The surface this binder covered was mostly helical, with greasy side chains and polar ones lying close together. It belongs to subunit 7a of the COP9 signalosome, from the insect group Neoptera, and the binder was a nanobody. Every structure and every change in binding described here came from a computer model's predictions, and none was seen in an experiment.

The target sequence was: MTNMKDSATTTASSSSNPLEQFVLLAKSAKGAAAMELIRQVLSAPGVHVFGELLDMPNIKELENGPNINYYRTLKLFAYGTYRQYLENKDQLLELSIAEKKKLQHLTIVTLATKLKVRFL

The starting nanobody, numbered straight along its chain, was: QVQLVETGGGLVQPGGSLRLSCTASGFTFSSYITTWYRQAPGKQRELVAVIYSIFGTTNYTDSVRGRFTISRDNTKNMVYLQMNSLKPEDTAVYYCNVLGNESWGQGTQVTVSS

Here is the predicted structure of the unmutated complex.
């Protein structure tokens, strides 16, 4: 059942979609905070687009350090597939069951979209 | 399913203090990144403070750093915002939420007026 409170209790100025909240926090999140944001966004219900978060400077900095697996895993959710996860597990975060299902769902949508474009 | 209730607002003079409380039903705060936002009349809702779940790391917007403190009490399942050295610019409705949740409480009004 959809929560009607979203439309009744939300202020007029900005209804937060879930990705906007993650992007806002990522502006000042470094180190452990940035890693925690990535872990939570991968499993967040309703978040299916990751490119804006991936491109933020504080998130990109993970690519240059010992926690590059966080950055790679977010990039995988943004642009990759479940097969790429299976082939590269040693370079990625260990995914929960929920995170794996989400990546499989994203993969199906991505492949269906590409197939549709090909037949146009 | 998730409901958040903010309390502890009121009218206070500049330099005064207030402690806001956030209670929730349907989840435990220890598992979530929890935030305080505020919204002044005619302005957009802005981030005030955040407390992270694993190590309890905190962060603040620059305008409140050193004056406000976010904290969590896991035994009571509550999150707080201690506001010290209040200024008229802090006047707003204050909201708490957990990251990723799209439902908002009614908020609690803080008014700082001489």
């Amino acid at each position: 059942m959809t929560n009607m409170k979203d439309s009744a209790t939300t202020t007029a100025s900005s209804s937060s979609n879930p990705l906007e909240q993650f992007v806002l926090l990522a502006k000042s999140a470094k180190g452990a905070a940035a890693m925690e944001l990535i872990r939570q966004v991968l499993s967040a219900p309703g978040v299916h687009v990751f490119g804006e978060l991936l491109d933020m400077p504080n998130i990109k900095e993970l690519e240059n350090g010992p926690n590059i697996n966080y950055y790679r895993t977010l990039k995988l959710f943004a642009y990759g597939t479940y097969r790429q996860y299976l082939e590269n597990k040693d370079q990625l975060l260990e995914l929960s069951i929920a995170e794996k299902k989400k990546l499989q769902h994203l993969t199906i949508v991505t492949l269906a979209t590409k197939l549709k474009v090909r037949f146009l | 399913q998730v409901q958040l209730v903010e309390t502890g607002g009121g009218l206070v003079q500049p330099g005064g203090s207030l402690r806001l409380s956030c209670t929730a039903s349907g989840f435990t705060f220890s598992s979530y990144i929890t935030t305080w936002y505020r919204q002044a009349p005619g302005k957009q809702r802005e981030l005030v403070a955040v407390i992270y779940s694993i190590f309890g790391t905190t962060n603040y917007t620059d305008s409140v750093r050193g004056r406000f403190t976010i904290s969590r009490d896991n035994t009571k399942n509550m999150v707080y915002l201690q506001m010290n050295s209040l200024k008229p610019e802090d006047t707003a409705v204050y909201y708490c939420n957990v990251l990723g949740n799209e439902s908002w409480g009614q908020g609690t009004q803080v008014t700082v007026s001489s």

At the outset, the nanobody's Thr35, Leu47, Val50 and Leu99 gathered around the target's Leu25. Its CDR2 loop held the target's Glu36 through packing and hydrogen bonds, while CDR3 reached toward Pro18, Gln21 and Phe22. All edits were to the nanobody, and each variant was built on and compared with the baseline, the best design up to that point.

## Variant 1: Y52F/N59T/L99F/S103A

In CDR2, Tyr52 had rested on the target's Ala33 and Glu36, and Asn59 had hydrogen-bonded to its Ser28. In CDR3, Leu99 had touched the target's Gln21, Phe22 and Leu25, while Ser103 had no lasting partner. Together the edits were predicted to weaken binding. The model could not place this variant reliably, so the cause stayed unclear.

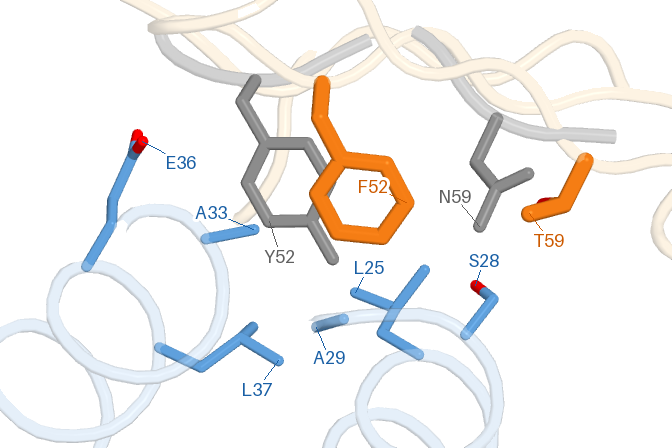
Y52F and N59T are shown near the target's Ser28, Ala33 and Glu36, with old side chains gray, new ones orange and target residues blue. Only one of the repeated predictions is pictured each time, with dashes for its possible hydrogen bonds; the description keeps to bonds found in a majority of the models.

## Variant 2: I33D/Y52H/I54T/L99I

Besides revisiting Tyr52 and Leu99, this variant replaced CDR1's Ile33, which lay against the target's Glu36, Leu37 and Gln40, and CDR2's Ile54, which touched Glu36 and bonded to it through the backbone. The set was expected to hurt. No dependable pose emerged, though an aspartate beside the acidic Glu36 was one plausible liability.

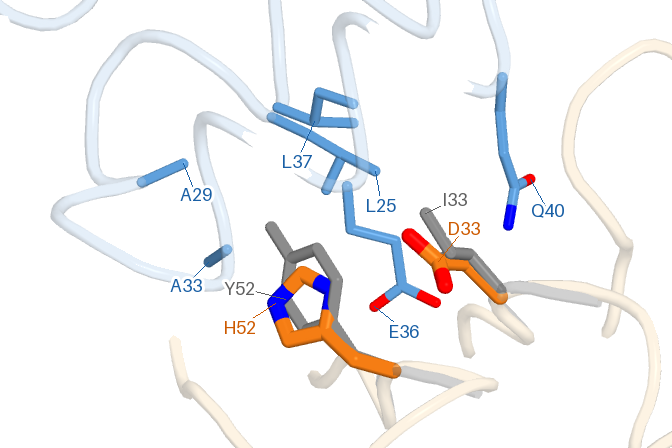
Y52H and I33D are overlaid on the baseline's pose, near the target's Ala33, Glu36 and Leu37.

## Variant 3: G100N

Gly100, in CDR3, had made a backbone hydrogen bond to the target's Gln21. Asparagine left predicted binding essentially unchanged. It kept that bond and added contact with the target's Phe22 and Ala44, but the nanobody shifted and its Glu102 left the target's Pro18. Gain and loss may have cancelled, and the baseline kept glycine.

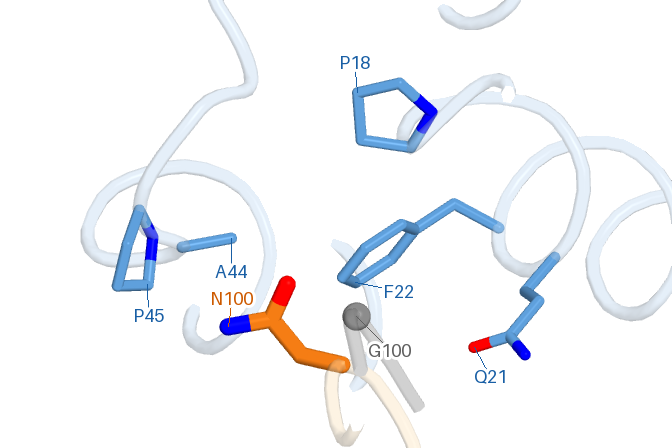
G100N is shown with the target's Gln21, Phe22 and Ala44.

## Variant 4: I33M/S53H/L99Y/E102T

Ile33 and Leu99 changed again, along with CDR2's Ser53, hydrogen-bonded to the target's Glu36 and Gln40, and CDR3's Glu102, which leaned on Pro18. The combination was predicted to impair binding. Its placement was too uncertain to interpret, although larger side chains at three contact positions might have crowded the interface.

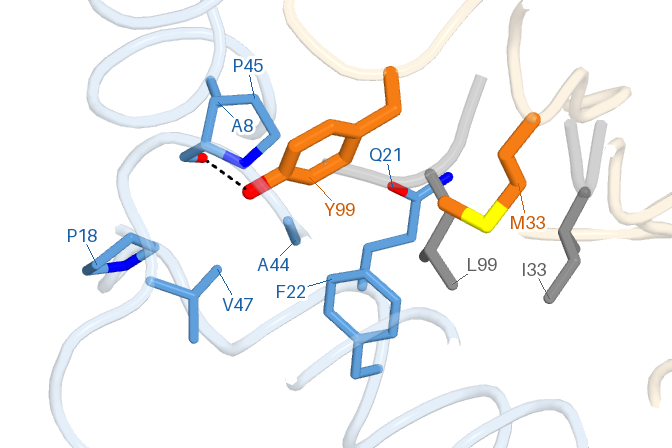
L99Y and I33M are shown with target residues including Pro18, Gln21 and Phe22.

## Variant 5: T57E/E102S

Thr57 in CDR2 had no regular contact with the target, whereas Glu102 touched its Pro18. This pair was predicted to strengthen binding, and it became the baseline. The nanobody moved, Glu57 grazed the target's Lys30 and Ala33, Ser102 had no stable partner, and Thr35 came off Leu25. Attraction between Glu57 and Lys30 was conceivable, but such faint contact hardly explained the gain.

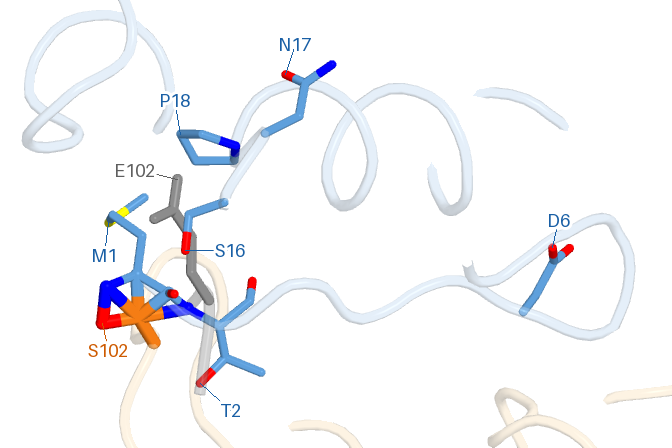
E102S is shown near the target's Ser16, Asn17 and Pro18.

## Variant 6: I54V/S102L

Ile54 had sat against the target's Glu36 and made a backbone bond to it, while Ser102 was unengaged. The two edits were expected to help, and both were carried forward. Val54 preserved the Glu36 interactions and Leu102 reached Pro18. As the pose adjusted, the nanobody's Thr35 regained Leu25 and its Tyr37 met Leu24. Better coverage of those target leucines may have mattered, though neither edit could claim the credit alone.

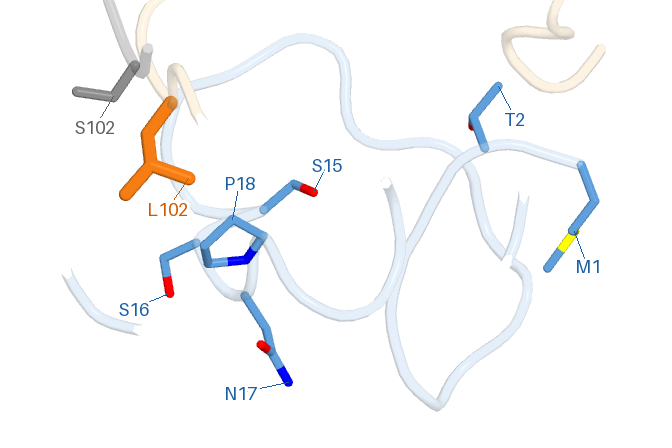
S102L is shown beside the target's Asn17 and Pro18.

## Variant 7: S53K

Ser53 had hydrogen-bonded to the target's Glu36 through both backbone and side chain, and also to Gln40. Lysine was predicted to weaken binding. The backbone bond survived, but the new side chain merely lay against Glu36, and the other hydrogen bonds disappeared. An opposite charge apparently could not replace a short, well-placed hydroxyl.

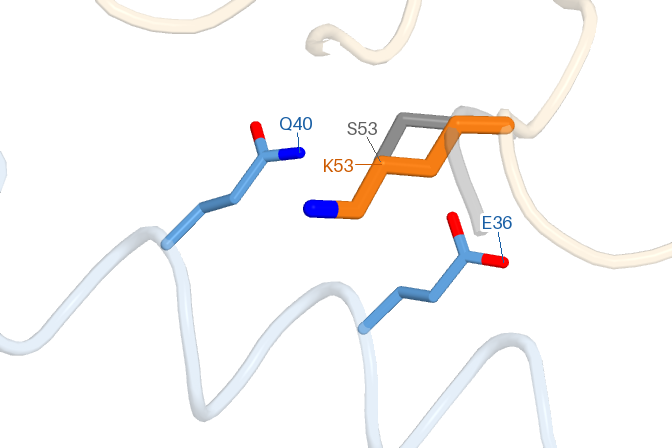
S53K is shown with the target's Glu36 and Gln40.

## Variant 8: T35S/S53E

Here the same serine, partner to Glu36 and Gln40, changed together with CDR1's Thr35, which touched the target's Leu25. The pair was expected to hurt badly. Without a trustworthy pose, only chemistry offered clues: glutamate could have repelled Glu36, and serine lacked threonine's methyl group for covering Leu25.

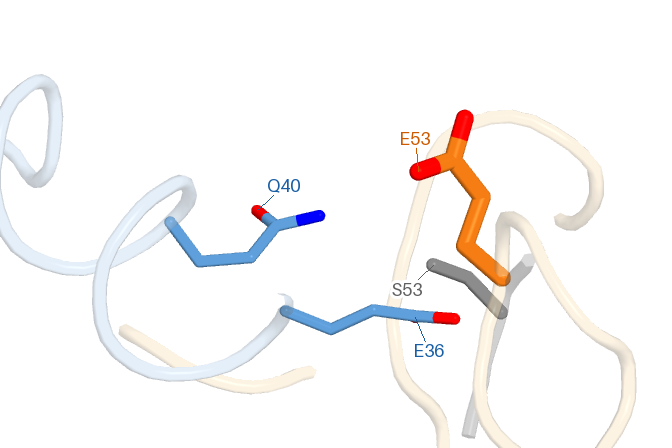
S53E is shown near the target's Glu36 and Gln40.

## Variant 9: I33Y

Ile33 had nestled against the target's Glu36, Leu37 and Gln40. This single edit was predicted to impair binding severely. The model found no convincing arrangement for the complex, perhaps because a large, rigid ring could not fit where the compact isoleucine had been.

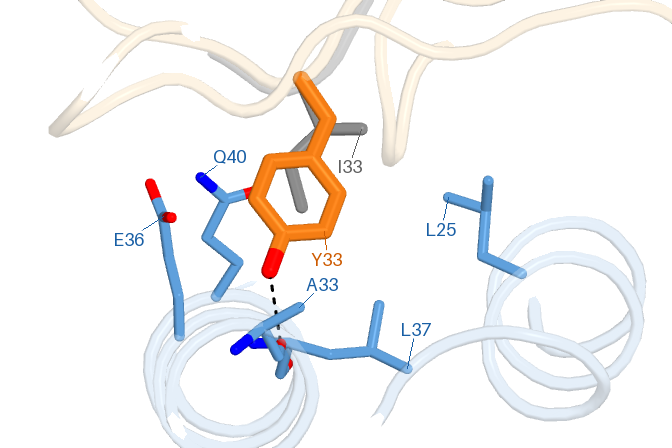
I33Y is shown among the target's Glu36, Leu37 and Gln40.

## Variant 10: L99P

Leu99 had spanned the target's Gln21, Phe22 and Leu25. Proline was predicted to improve binding, and it entered the baseline. In a shifted pose it gave up Gln21 but stayed on Phe22 and Leu25. Its small nonpolar ring probably suited that greasy patch, and its restricted backbone may have steadied CDR3.

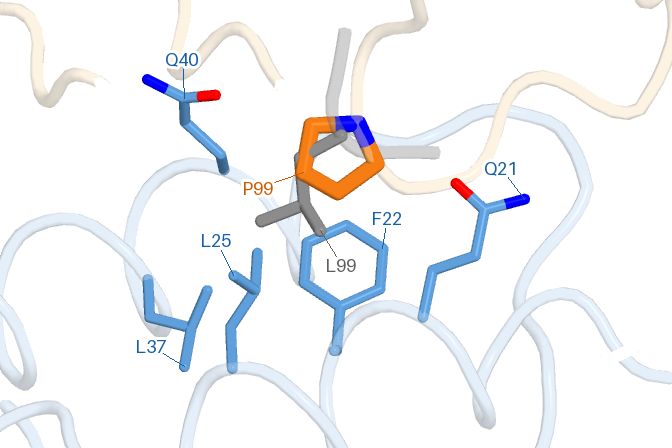
L99P is shown with the target's Gln21, Phe22 and Leu25.

## Variant 11: Y52L/S53K

Tyr52 had covered the target's Ala33 and Glu36, and Ser53 by now hydrogen-bonded only to Glu36. Replacing both was predicted to weaken binding sharply. Leu52 touched just Ala33, and Lys53 met Glu36 without any hydrogen bond. The nanobody also slid, breaking backbone bonds from its Ser31 to Gln40 and its Gly100 to Gln21. Loosening CDR2 seemed to have unsettled the other loops.

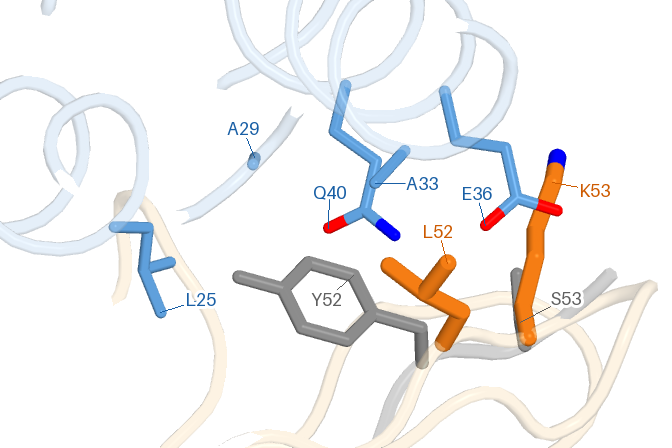
Y52L and S53K are shown near the target's Ala33, Glu36 and Gln40.

## Variant 12: Y52K/L102Q

Tyr52, lying on the target's Ala33 and Glu36, was replaced along with Leu102, which touched Pro18. The variant was expected to hurt considerably. Its pose remained unresolved, but a flexible, charged lysine may have been a poor substitute for a flat ring over Ala33.

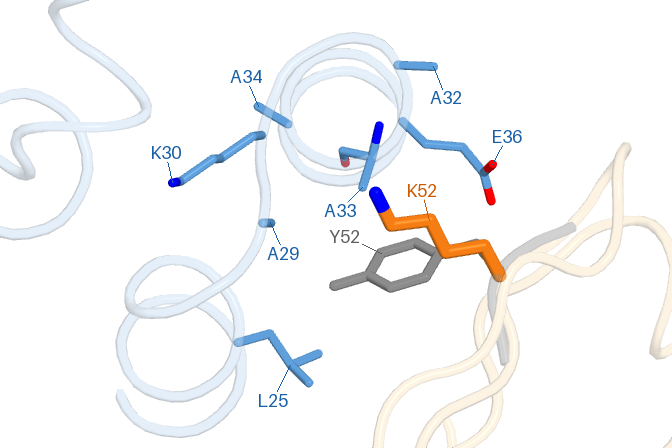
Y52K is laid onto the baseline's pose, near the target's Ala33 and Glu36.

## Variant 13: Y52A/S53N

These edits again replaced the ring over the target's Ala33 and Glu36 and the serine bonded to Glu36. They were predicted to impair binding. The nanobody adopted a different pose, with Ala52 on the target's Leu25. Asn53 touched Glu36 and Gln40 and hydrogen-bonded to Glu36, but the backbone bond was gone. Preserving one bond was apparently not enough to preserve the fit.

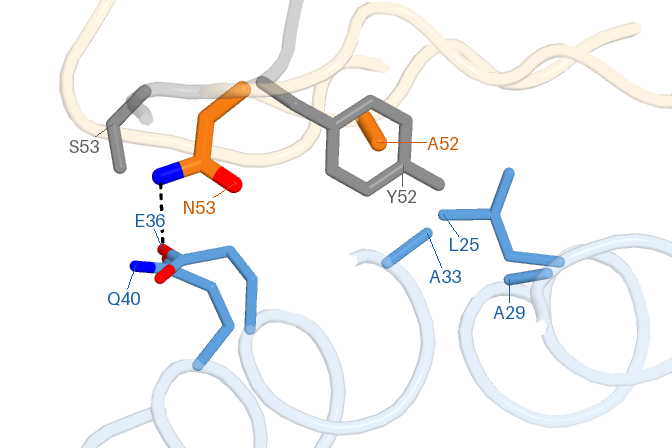
S53N and Y52A are shown with the target's Leu25, Glu36 and Gln40.

## Variant 14: S53D

Ser53, with its two kinds of hydrogen bond to the target's Glu36, was changed alone. Aspartate was predicted to weaken binding greatly. The backbone bond remained, but two negative charges now sat close together, and their repulsion was the likely problem. Elsewhere, the nanobody's Gly100 lost its bond to Gln21, while its framework Gln44 picked up the target's Thr11.

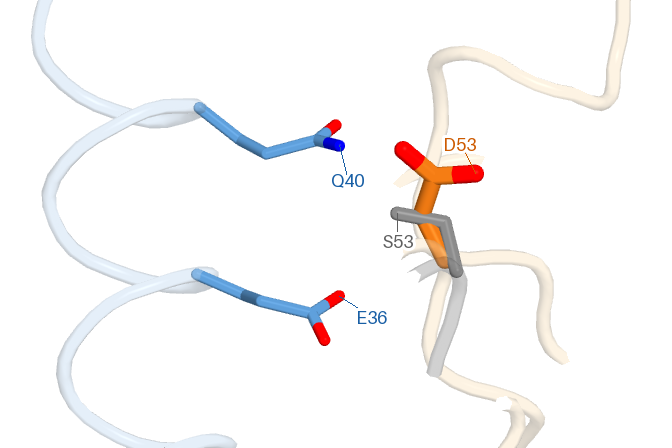
S53D is shown next to the target's Glu36 and Gln40.

## Variant 15: S31R/P99S

Ser31 in CDR1 had made a backbone bond to the target's Gln40, and Pro99 had rested on Phe22 and Leu25. These edits were expected to hurt substantially. Arg31 kept the bond, while Ser99 retained Phe22, left Leu25 and hydrogen-bonded to Gln40. With the pose displaced, the nanobody's Thr35 and Tyr37 came off Leu25 and Leu24, and its Ile33 lost a backbone bond to Gln40. The new polar contact probably could not repay the lost packing.

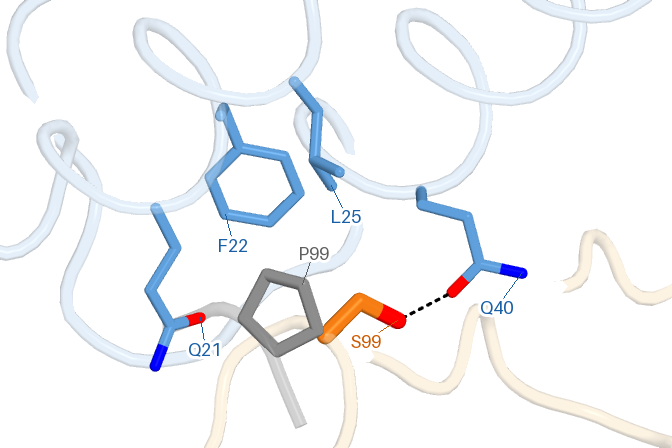
P99S is shown with the target's Phe22, Leu25 and Gln40.

## Variant 16: Y32R/T34V/F55R/L102S

In CDR1, Tyr32 had only brushed the target's Gln40, and Thr34 had no consistent contact. CDR2's Phe55 skimmed Ala32 and Glu36, and Leu102 touched Pro18. The set was predicted to strengthen binding, and all four edits joined the baseline. After a shift in pose, Arg32 hydrogen-bonded to Gln40 and Arg55 settled on Ala32, while Val34 and Ser102 had no lasting partners. Firmer contacts from the arginines offered a plausible explanation, but no edit was tested separately.

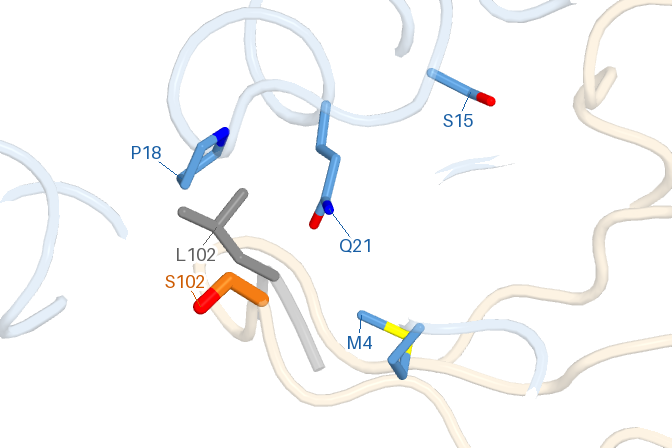
L102S is shown near the target's Ser15, Pro18 and Gln21.

## Variant 17: Y52L/S53A/R55F/N101K

Tyr52 had lain on the target's Ala33 and Glu36, Ser53 had bonded to Glu36, and Arg55 had touched Ala32. CDR3's Asn101 had made a backbone bond to Gln21. Changing all four was predicted to impair binding markedly. In the shifted complex, Leu52 spread onto Leu25 and Leu37, and Phe55 touched Ala32, Ala33 and Glu36, bonding to the last through its backbone. However, Ala53 kept only its backbone bond, Lys101 disengaged, Arg32 lost Gln40, and Ile33 left Glu36 and Leu37 for Leu25. The added packing seemingly could not offset those losses.

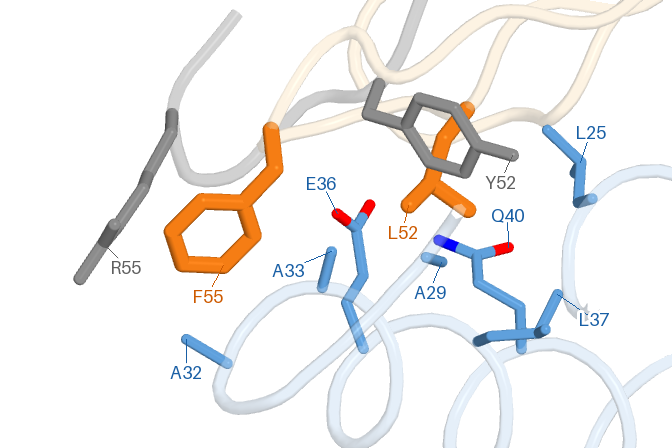
Y52L and R55F are shown with the target's Leu25, Ala32, Ala33, Glu36 and Leu37.

## What the target asked of a binder

The best design was variant 16, carrying Y32R/T34V/I54V/F55R/T57E/L99P/E102S. It was predicted to bind far more strongly than the starting nanobody, with a confidently modelled interface.

Its sequence was: QVQLVETGGGLVQPGGSLRLSCTASGFTFSSRIVTWYRQAPGKQRELVAVIYSVRGETNYTDSVRGRFTISRDNTKNMVYLQMNSLKPEDTAVYYCNVPGNSSWGQGTQVTVSS

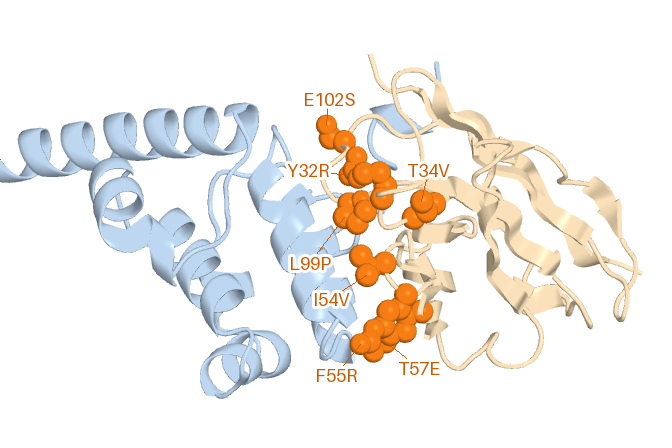
The whole final complex is shown with the target pale blue, the binder pale orange and side chains that differ from the start as orange spheres.

The predictions favored compact, largely nonpolar cover for the target's Phe22, Leu24 and Leu25, supplied by the nanobody's Thr35, Leu47, Val50 and Pro99. Around the target's Glu36, they favored a small hydroxyl at binder position 53, flanked by Tyr52 and Val54, with the branched Ile33 nearby. Every variant that replaced Tyr52 fared worse, though each carried other edits too.

Hydrogen bonds completed the modelled interface: the binder's Ser31, Arg32 and Ile33 to the target's Gln40, Asn59 to Ser28, and the backbone of Gly100 and Asn101 to Gln21. Contact between position 102 and the target's Pro18 appeared dispensable. The predictions argued most clearly against a bulky ring at 33 and a charged side chain at 53, especially an acid facing Glu36.